Designing a minibinder against a bacterial DUF3052 domain-containing protein

Target, a bacterial DUF3052 domain-containing protein (possibly a single domain of it): MAGYSGKSLGDKLGLKAGMKVYFKNLPEEVQKELKEHIKEIKIVKTVKGTLDYLHVFEKETKELKKQFPKLVENLAEKGMIWISWPKGSSKVPTDLNENIVREIGLELGIVDVKVCAVSEIWSGLKFYKRKK

Starting design, a minibinder of 75 residues: VDLEYIDFDLDKYEDDELEYLFDRRYDYFKRKGLKKAVAFYRRLFGNSFDEAAFRESFERGKAELFALYKRFAAQ

Predicted complex (target, then binder):
Amino acid sequence: MAGYSGKSLGDKLGLKAGMKVYFKNLPEEVQKELKEHIKEIKIVKTVKGTLDYLHVFEKETKELKKQFPKLVENLAEKGMIWISWPKGSSKVPTDLNENIVREIGLELGIVDVKVCAVSEIWSGLKFYKRKK
Amino acid sequence: VDLEYIDFDLDKYEDDELEYLFDRRYDYFKRKGLKKAVAFYRRLFGNSFDEAAFRESFERGKAELFALYKRFAAQ
């Protein structure tokens, strides 16, 4: 139902022209869906500096816990982090779920603001920095 | 995790994100009680906070509370 709203995946994810963007483990099917947005963004290979959009695809809680703090550390004040994990229906092995991803992010002081399907395989949870 | 620490920055959030955040807060405060809800939303809305309107909207449900918030945010 992702296409039912009339928005492309890139628009739903909040990708905008000119953003500095980091992807980790970007699945091929997602990359194909983002083809037009990818032409207009600056993709960086490392988590350094101040980034507008970070999106990691993970299957293991331990890997997510290791990297998430660095994502937050390099997140622009109005930037966003998406964390994606395999849907239960996908049969892809994972120890992640929405609640686990949410709790890790909240403990790092950022806030979840949106959940959606990213593909038939992957779910995503969007976070922003808290202002307090 | 305590949702009382989630703040709003209206320039930051899209409408569906604001609704998501309000829905999560509504569910949280339905569990915690109206007294805590009033205290939180008084801090959030400041001088715009109308306790009687808030209490009525909170009892009516998520959609009514979200509509109230949008009116305050438009001021």

The site centred on a target strand running from V111 to V115, where valines alternated with the charged D112 and K114. Around it lay the target's K126 and Y128 on another strand, R102 and L106 on a helix, and K131 in the terminal loop. The binder met this surface with an N-terminal loop (V1, I6, D7, D9, K12 and Y13) and with helix 1 (D16, E17, Y20, L21 and R24).

All structures and outcomes here were computed with a structural model, so they are plausible predictions that no measurement has checked. Each round made one or more swaps in the template, the best binder design up to that point, and was judged against it.

Round 1. D7Q, Y20E and R24K together were predicted to bind worse, and the template stayed. In helix 1, Y20 had lain along the target strand and hydrogen-bonded to the target's R102 and D112, while R24 had formed a salt bridge with that same aspartate. D7, in the loop, had touched target K131. The variant could not be placed reliably. A glutamate near D112 may have been repelled, but the three swaps could not be separated.

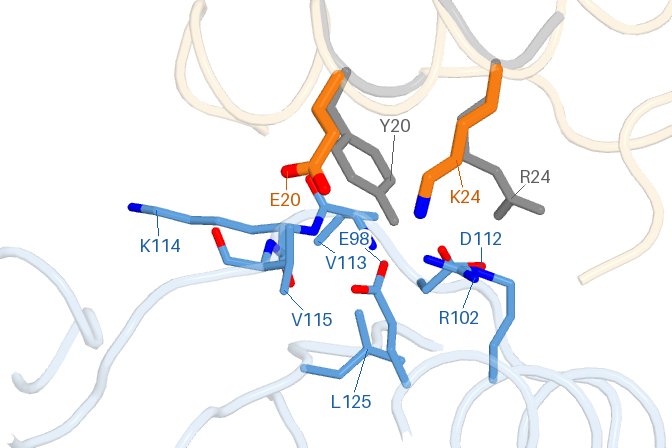
Y20E and R24K laid onto the earlier pose near target R102 and D112 to V115, with old side chains in gray, new ones in orange and target residues in blue. Dashes in these pictures mark polar contacts in a single prediction; the discussion ignores those that don't recur across predictions.

Round 2. I6L, Y20N and L21N made the design less likely to bind, by the model, and were dropped. Loop residue I6 had rested against target V111, and L21 against target V113, next to the stretch covered by Y20. No dependable pose emerged. Small polar asparagines were probably poor covers for a valine-rich strand, although the loop swap may also have contributed.

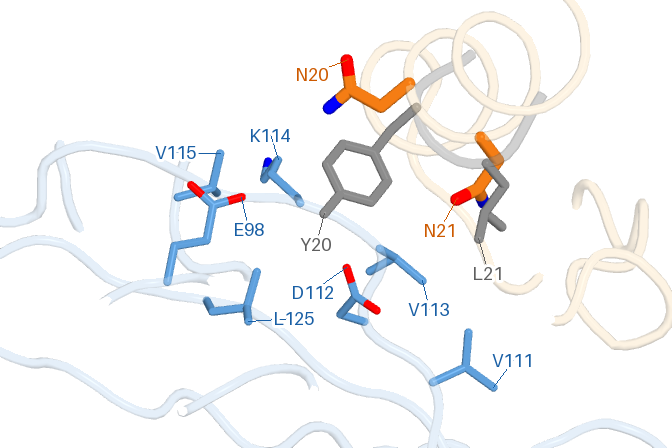
Y20N and L21N beside the target strand from V111 to V115.

Round 3. L21V, in helix 1, was predicted to bind better and entered the template. Valine kept the leucine's contact with target V113, and the binder's E17, a helical turn away, gained packing and a hydrogen bond with target Y128. The shorter side chain may have let the helix settle more favorably while still offering V113 a nonpolar partner.

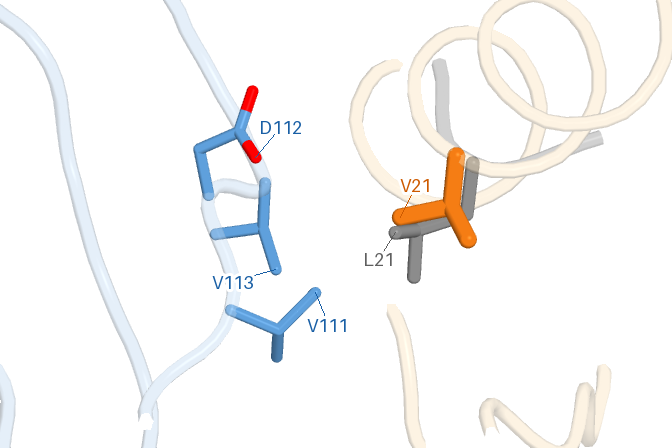
L21V with target V111, D112 and V113.

Round 4. With Y20A alone, predicted binding was far worse, so the tyrosine stayed. Its side chain had stretched over target residues D112 to V115 and hydrogen-bonded to R102 and D112. The model found no convincing placement for the alanine variant, presumably because a methyl group could supply neither the broad surface nor the polar tip.

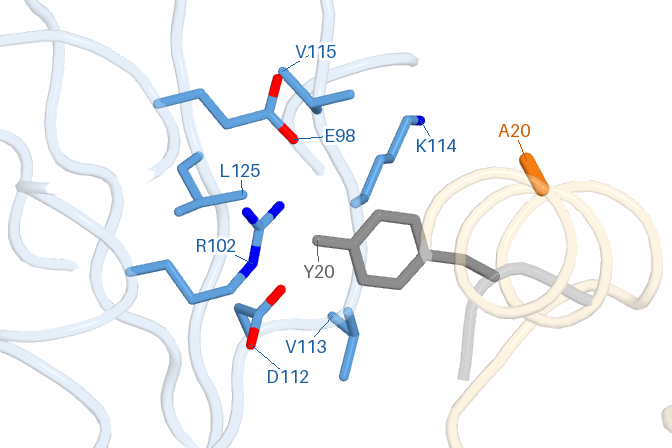
Y20A with target R102 and the strand from D112 to V115.

Round 5. D16N left the design far less likely to bind, by the model, and was discarded. From helix 1, D16 had made a salt bridge with target K114. Asparagine has nearly the size and shape of aspartate but is neutral, so the result suggested that the charge itself mattered. The variant's pose was too uncertain to show new contacts.

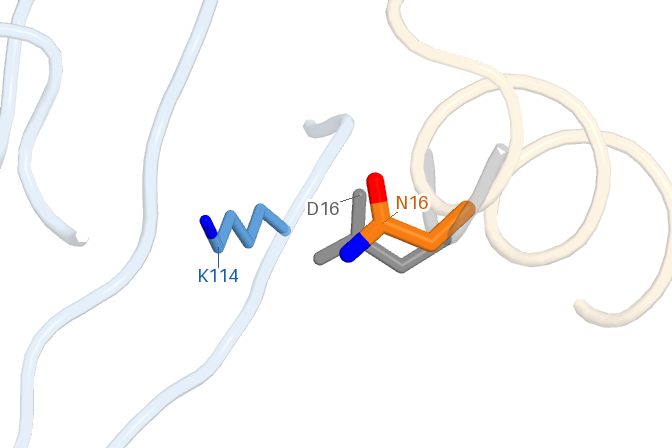
D16N beside target K114.

Round 6. Y20E, this time by itself, was predicted to bind far worse and was not kept. No trustworthy pose replaced the one in which the tyrosine had covered the target strand. Glutamate could in principle have paired with target R102, but it lacked the ring and would have brought a negative charge close to target D112. A possible charge partner was apparently no substitute for the tyrosine's fit.

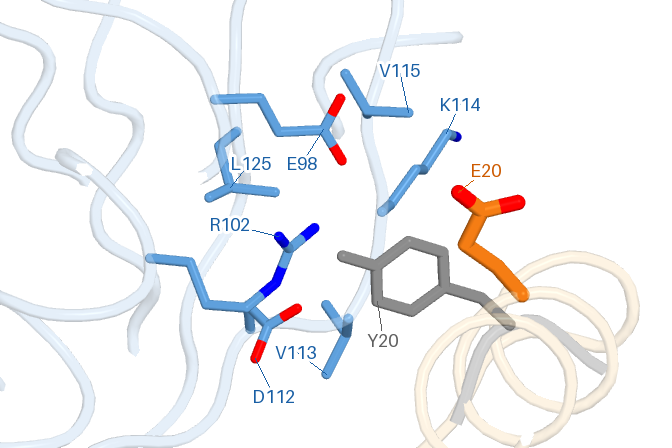
Y20E near target E98, R102 and D112 to V115.

Round 7. The charge reversal E17K made binding far less likely, by the model, and the template kept its glutamate. That helix 1 residue had lain against the target's V113, K114 and Y128, with a salt bridge to K126 and a hydrogen bond to Y128. The variant had no well-defined position on the target. A lysine here would have faced the target's own lysines, probably turning attraction into repulsion.

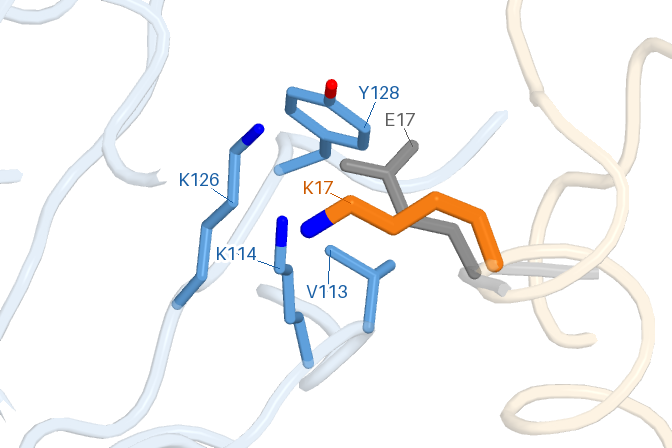
E17K laid onto the earlier pose, with target V113, K114, K126 and Y128.

Round 8. F8Y, in the N-terminal loop, gave better predicted binding and was carried forward. The phenylalanine had made no lasting contact with the target, whereas the tyrosine leaned on target V111. Elsewhere, binder I6 reached target R130, binder D7 formed a backbone-to-backbone hydrogen bond with target K131, and binder D16 added packing against target K114. The added hydroxyl may have favored a loop arrangement that lay closer along the target.

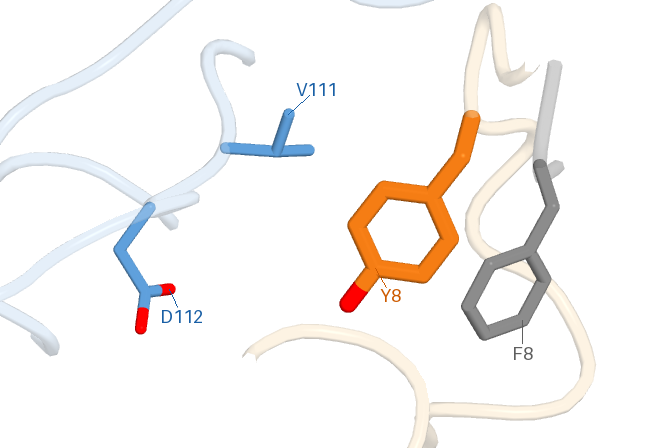
F8Y with target V111 and D112, the old binder laid onto the new pose.

Round 9. The combination of Y8F, E17K and V21F was predicted to bind far worse and was set aside. It removed the tyrosine that touched target V111, reversed the charge facing target K126, and put a large ring where valine had met target V113. The model could not settle on a pose. E17K had been very damaging alone and might have sufficed here, so little could be learned about phenylalanine at position 21.

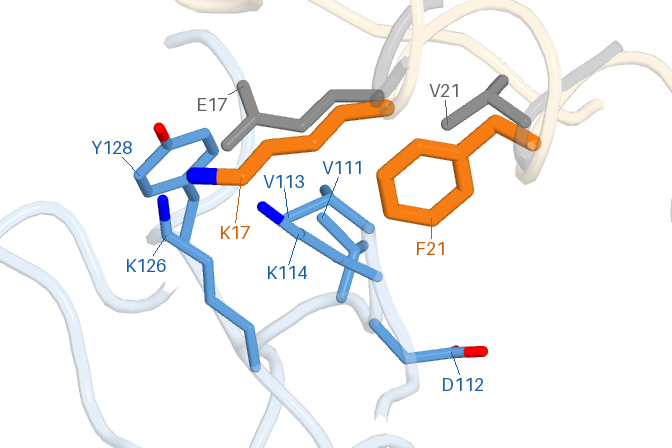
E17K and V21F laid onto the earlier pose, near target V111 to K114, K126 and Y128.

Round 10. After Y20F the design was far less likely to bind, by the model, and the template was unchanged. Phenylalanine retained the ring that had covered the target strand and lacked only the hydroxyl, yet no reliable complex was found. This pointed to the hydrogen bonds with target R102 and D112 as a key part of the tyrosine's role. A swap that looked conservative had removed the ring's only polar group.

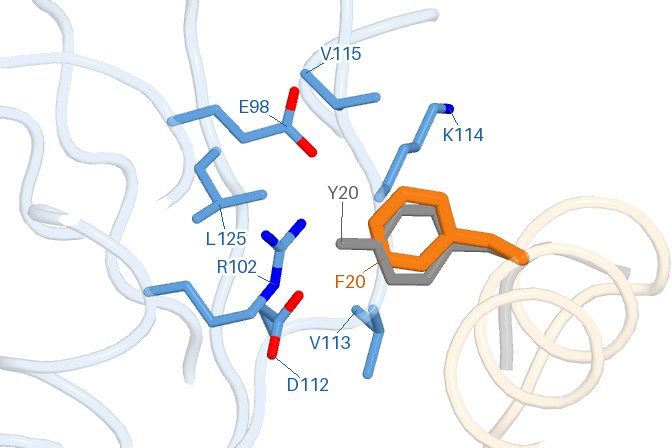
Y20F with target R102 and D112 to V115.

Round 11. D7E, Y13N and Y20F gave far worse predicted binding, and none was retained. In the template's loop, D7 had held target K131 through the backbone, and Y13 had nestled against target V113 and Y128. The variant's placement was uncertain. Losing the ring at position 13 plausibly cost packing, but Y20F alone had already caused a large setback.

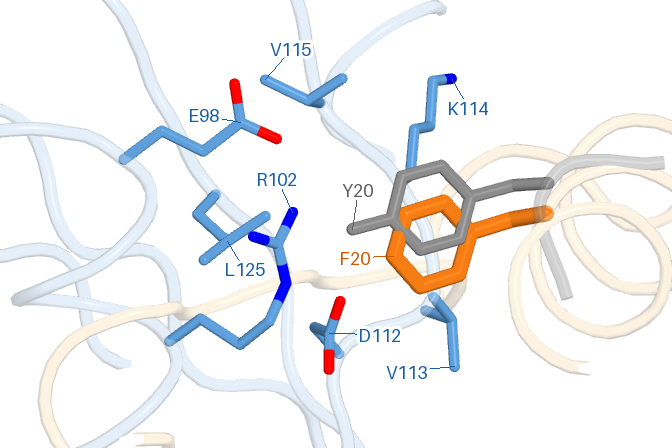
Y20F laid onto the earlier pose, beside target R102 and D112 to V115.

Round 12. L10F, K12E and K35E made the design far less likely to bind, by the model, and were rejected. The binder's loop residue K12 had only grazed target K78, whereas E12 lay against it and formed a salt bridge. Binder D9 also gained a salt bridge, with target K131. However, the contacts that binder I6, D7 and D16 had acquired in round 8 disappeared. Position 10 in the loop and position 35 in helix 2 had no stable target contact before or after. The new charge pairs seemingly did not offset the losses, and no single swap could be blamed.

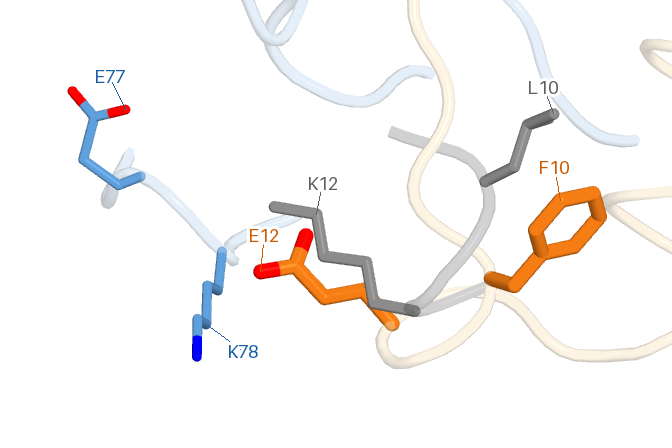
K12E and L10F with target E77 and K78.

Round 13. A design carrying K12Y, Y13F and E17R was predicted to bind far worse and went no further. K12 had scarcely met the target, but Y13 had packed against target V113 and Y128, and E17 had paired with target K126. No credible pose showed what the replacements did. Arginine at position 17 may have been repelled as lysine seemed to be, though the loop swaps were not tested apart from it.

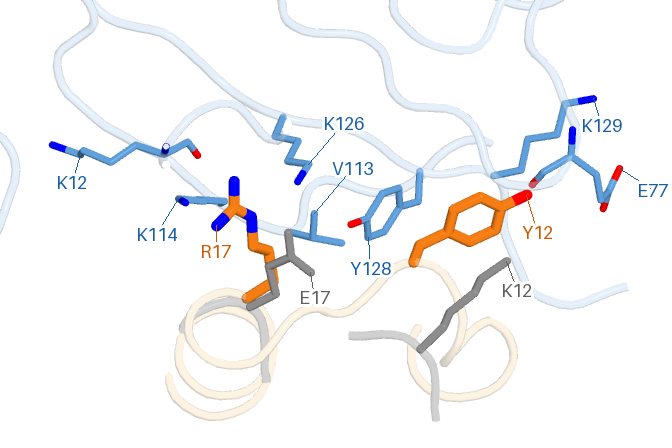
E17R and K12Y laid onto the earlier pose, with target V113, K114, K126, Y128 and K129.

Round 14. L65H, in helix 4, lowered the modelled likelihood of binding, so the leucine remained. Neither residue made steady contact with the target, and the only interface change was new packing between binder K12 and target Y128. The contacts did not explain the result. A more polar side chain may have disturbed the binder's own fold.

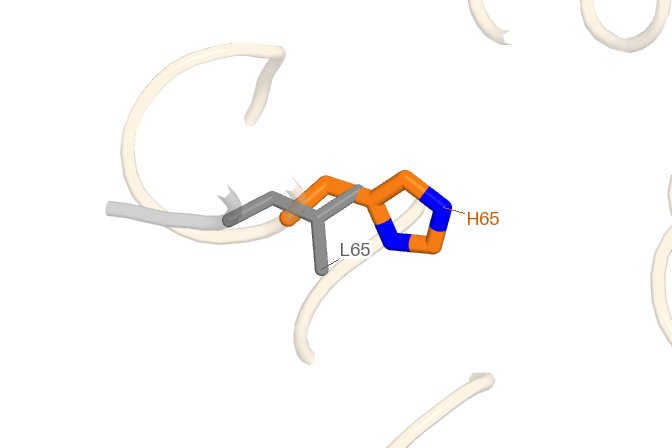
L65H, with no target residue close enough to be drawn.

Round 15. D7N, D23N and K36R were predicted to bind better, and all three joined the template. In the loop, N7 preserved the aspartate's packing and backbone hydrogen bond with target K131, and added hydrogen bonds to the backbone of target K131 and K132. An amide can donate hydrogen bonds where a carboxylate cannot, which may have suited this end of the target. Positions 23 in helix 1 and 36 in helix 2 had no lasting target contacts, but their share of the gain was unknown.

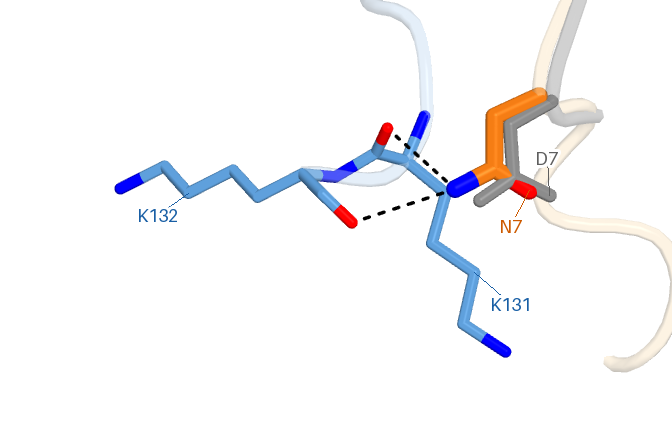
D7N beside target K131 and K132.

Round 16. R25L made the design more likely to bind, by the model, and was adopted. Although position 25 lay in helix 1, neither arginine nor leucine engaged the target steadily, so the contacts offered no explanation. Leucine might have improved packing within the binder, or removing a positive charge might have helped near a lysine-rich site.

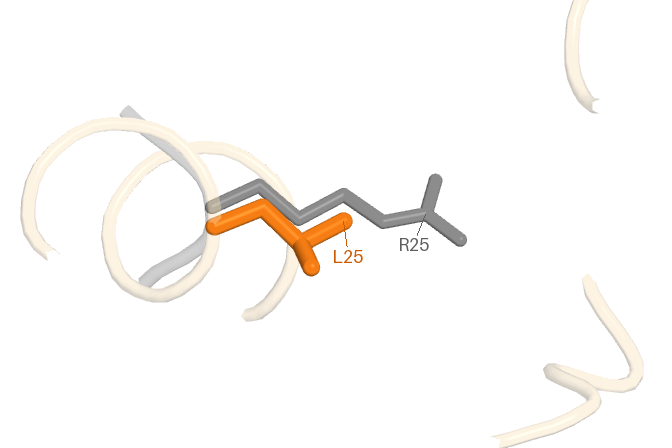
R25L, with no target residue near enough to appear.

Round 17. With K12M, A39R and F72W, the design was predicted to bind better and became the template. Where the loop's lysine had merely brushed target K78, methionine packed against both K78 and Y128. A flexible, uncharged chain could plausibly fit there without repelling the target lysine. Binder E17 added packing against target K126, while N7 lost its side-chain hydrogen bond to target K131. Positions 39 in helix 2 and 72 in helix 4 formed no stable target contacts, yet the credit belonged to the set as a whole.

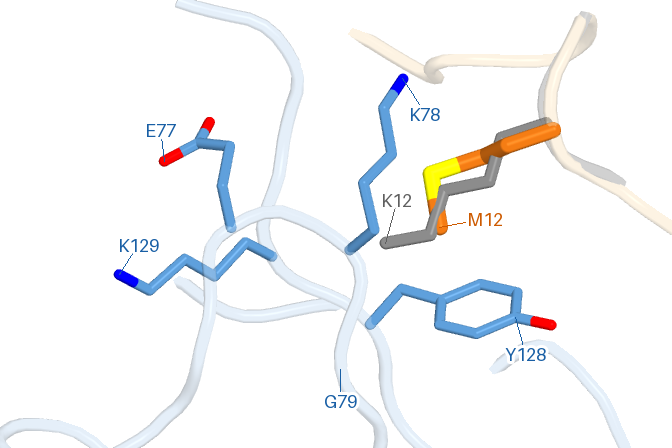
K12M with target E77, K78, G79, Y128 and K129.

Round 18. M12W was predicted to bind worse, and methionine was kept. Tryptophan touched the same target residues, K78 and Y128, so the contacts alone did not account for the difference. Its large, rigid ring may have fitted this loop position less comfortably than the pliable methionine.

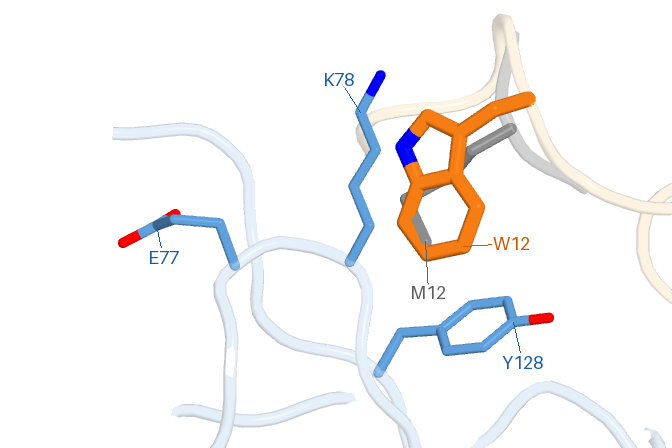
M12W with target E77, K78 and Y128.

Round 19. Y13P, E17V and V21A left the design far less likely to bind, by the model, and the template stood. All three original residues had touched target V113, Y13 and E17 had also met target Y128, and E17 had carried the salt bridge to target K126. The variant could not be positioned with confidence. Lost packing, lost charge and proline's constraint on the loop could each have contributed.

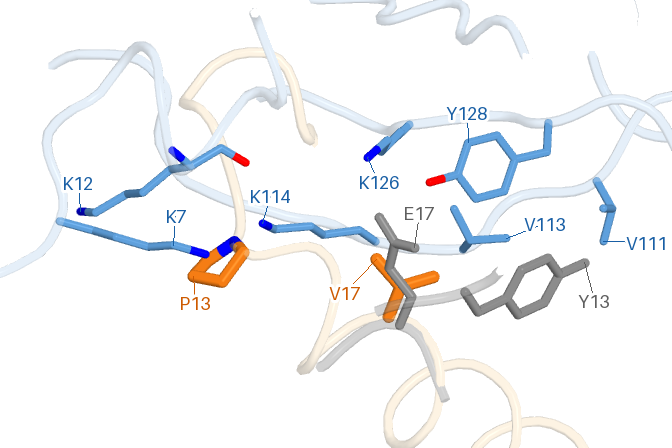
E17V and Y13P laid onto the earlier pose, with target V111, V113, K114, K126 and Y128.

The best design was the template from round 17, which carried D7N, F8Y, K12M, L21V, D23N, R25L, K36R, A39R and F72W. It was predicted to bind far better than the starting design, and its interface was modelled with confidence.

Final design: VDLEYINYDLDMYEDDELEYVFNRLYDYFKRKGLKRAVRFYRRLFGNSFDEAAFRESFERGKAELFALYKRWAAQ

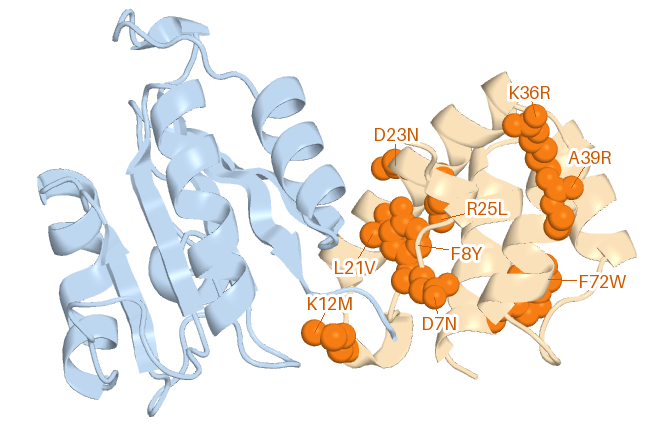
The whole final complex, with the target in pale blue, the binder in pale orange and side chains that differ from the start as orange spheres.

Against this target, the predictions favored a helix that combined acidic residues with close packing along the strand. Binder position 20 called for tyrosine, with its ring over the strand and its hydroxyl available to target R102 and D112. Positions 16 and 17 called for negative charges facing target K114 and K126, and at position 21 valine suited target V113 better than leucine did. Binder R24 paired with target D112 and binder Y13 covered target V113 and Y128, although neither was tested alone.

In the binder's loop, the predictions favored tyrosine at position 8, beside target V111. Asparagine at 7 and methionine at 12 also appeared suitable, reaching target K131 and the K78 and Y128 patch respectively, but each arrived with other swaps. Away from the interface, leucine was preferred at positions 25 and 65. The changes to avoid, by the model, were replacing Y20, even with phenylalanine, neutralizing D16, putting a positive charge at 17, and enlarging position 12 to tryptophan.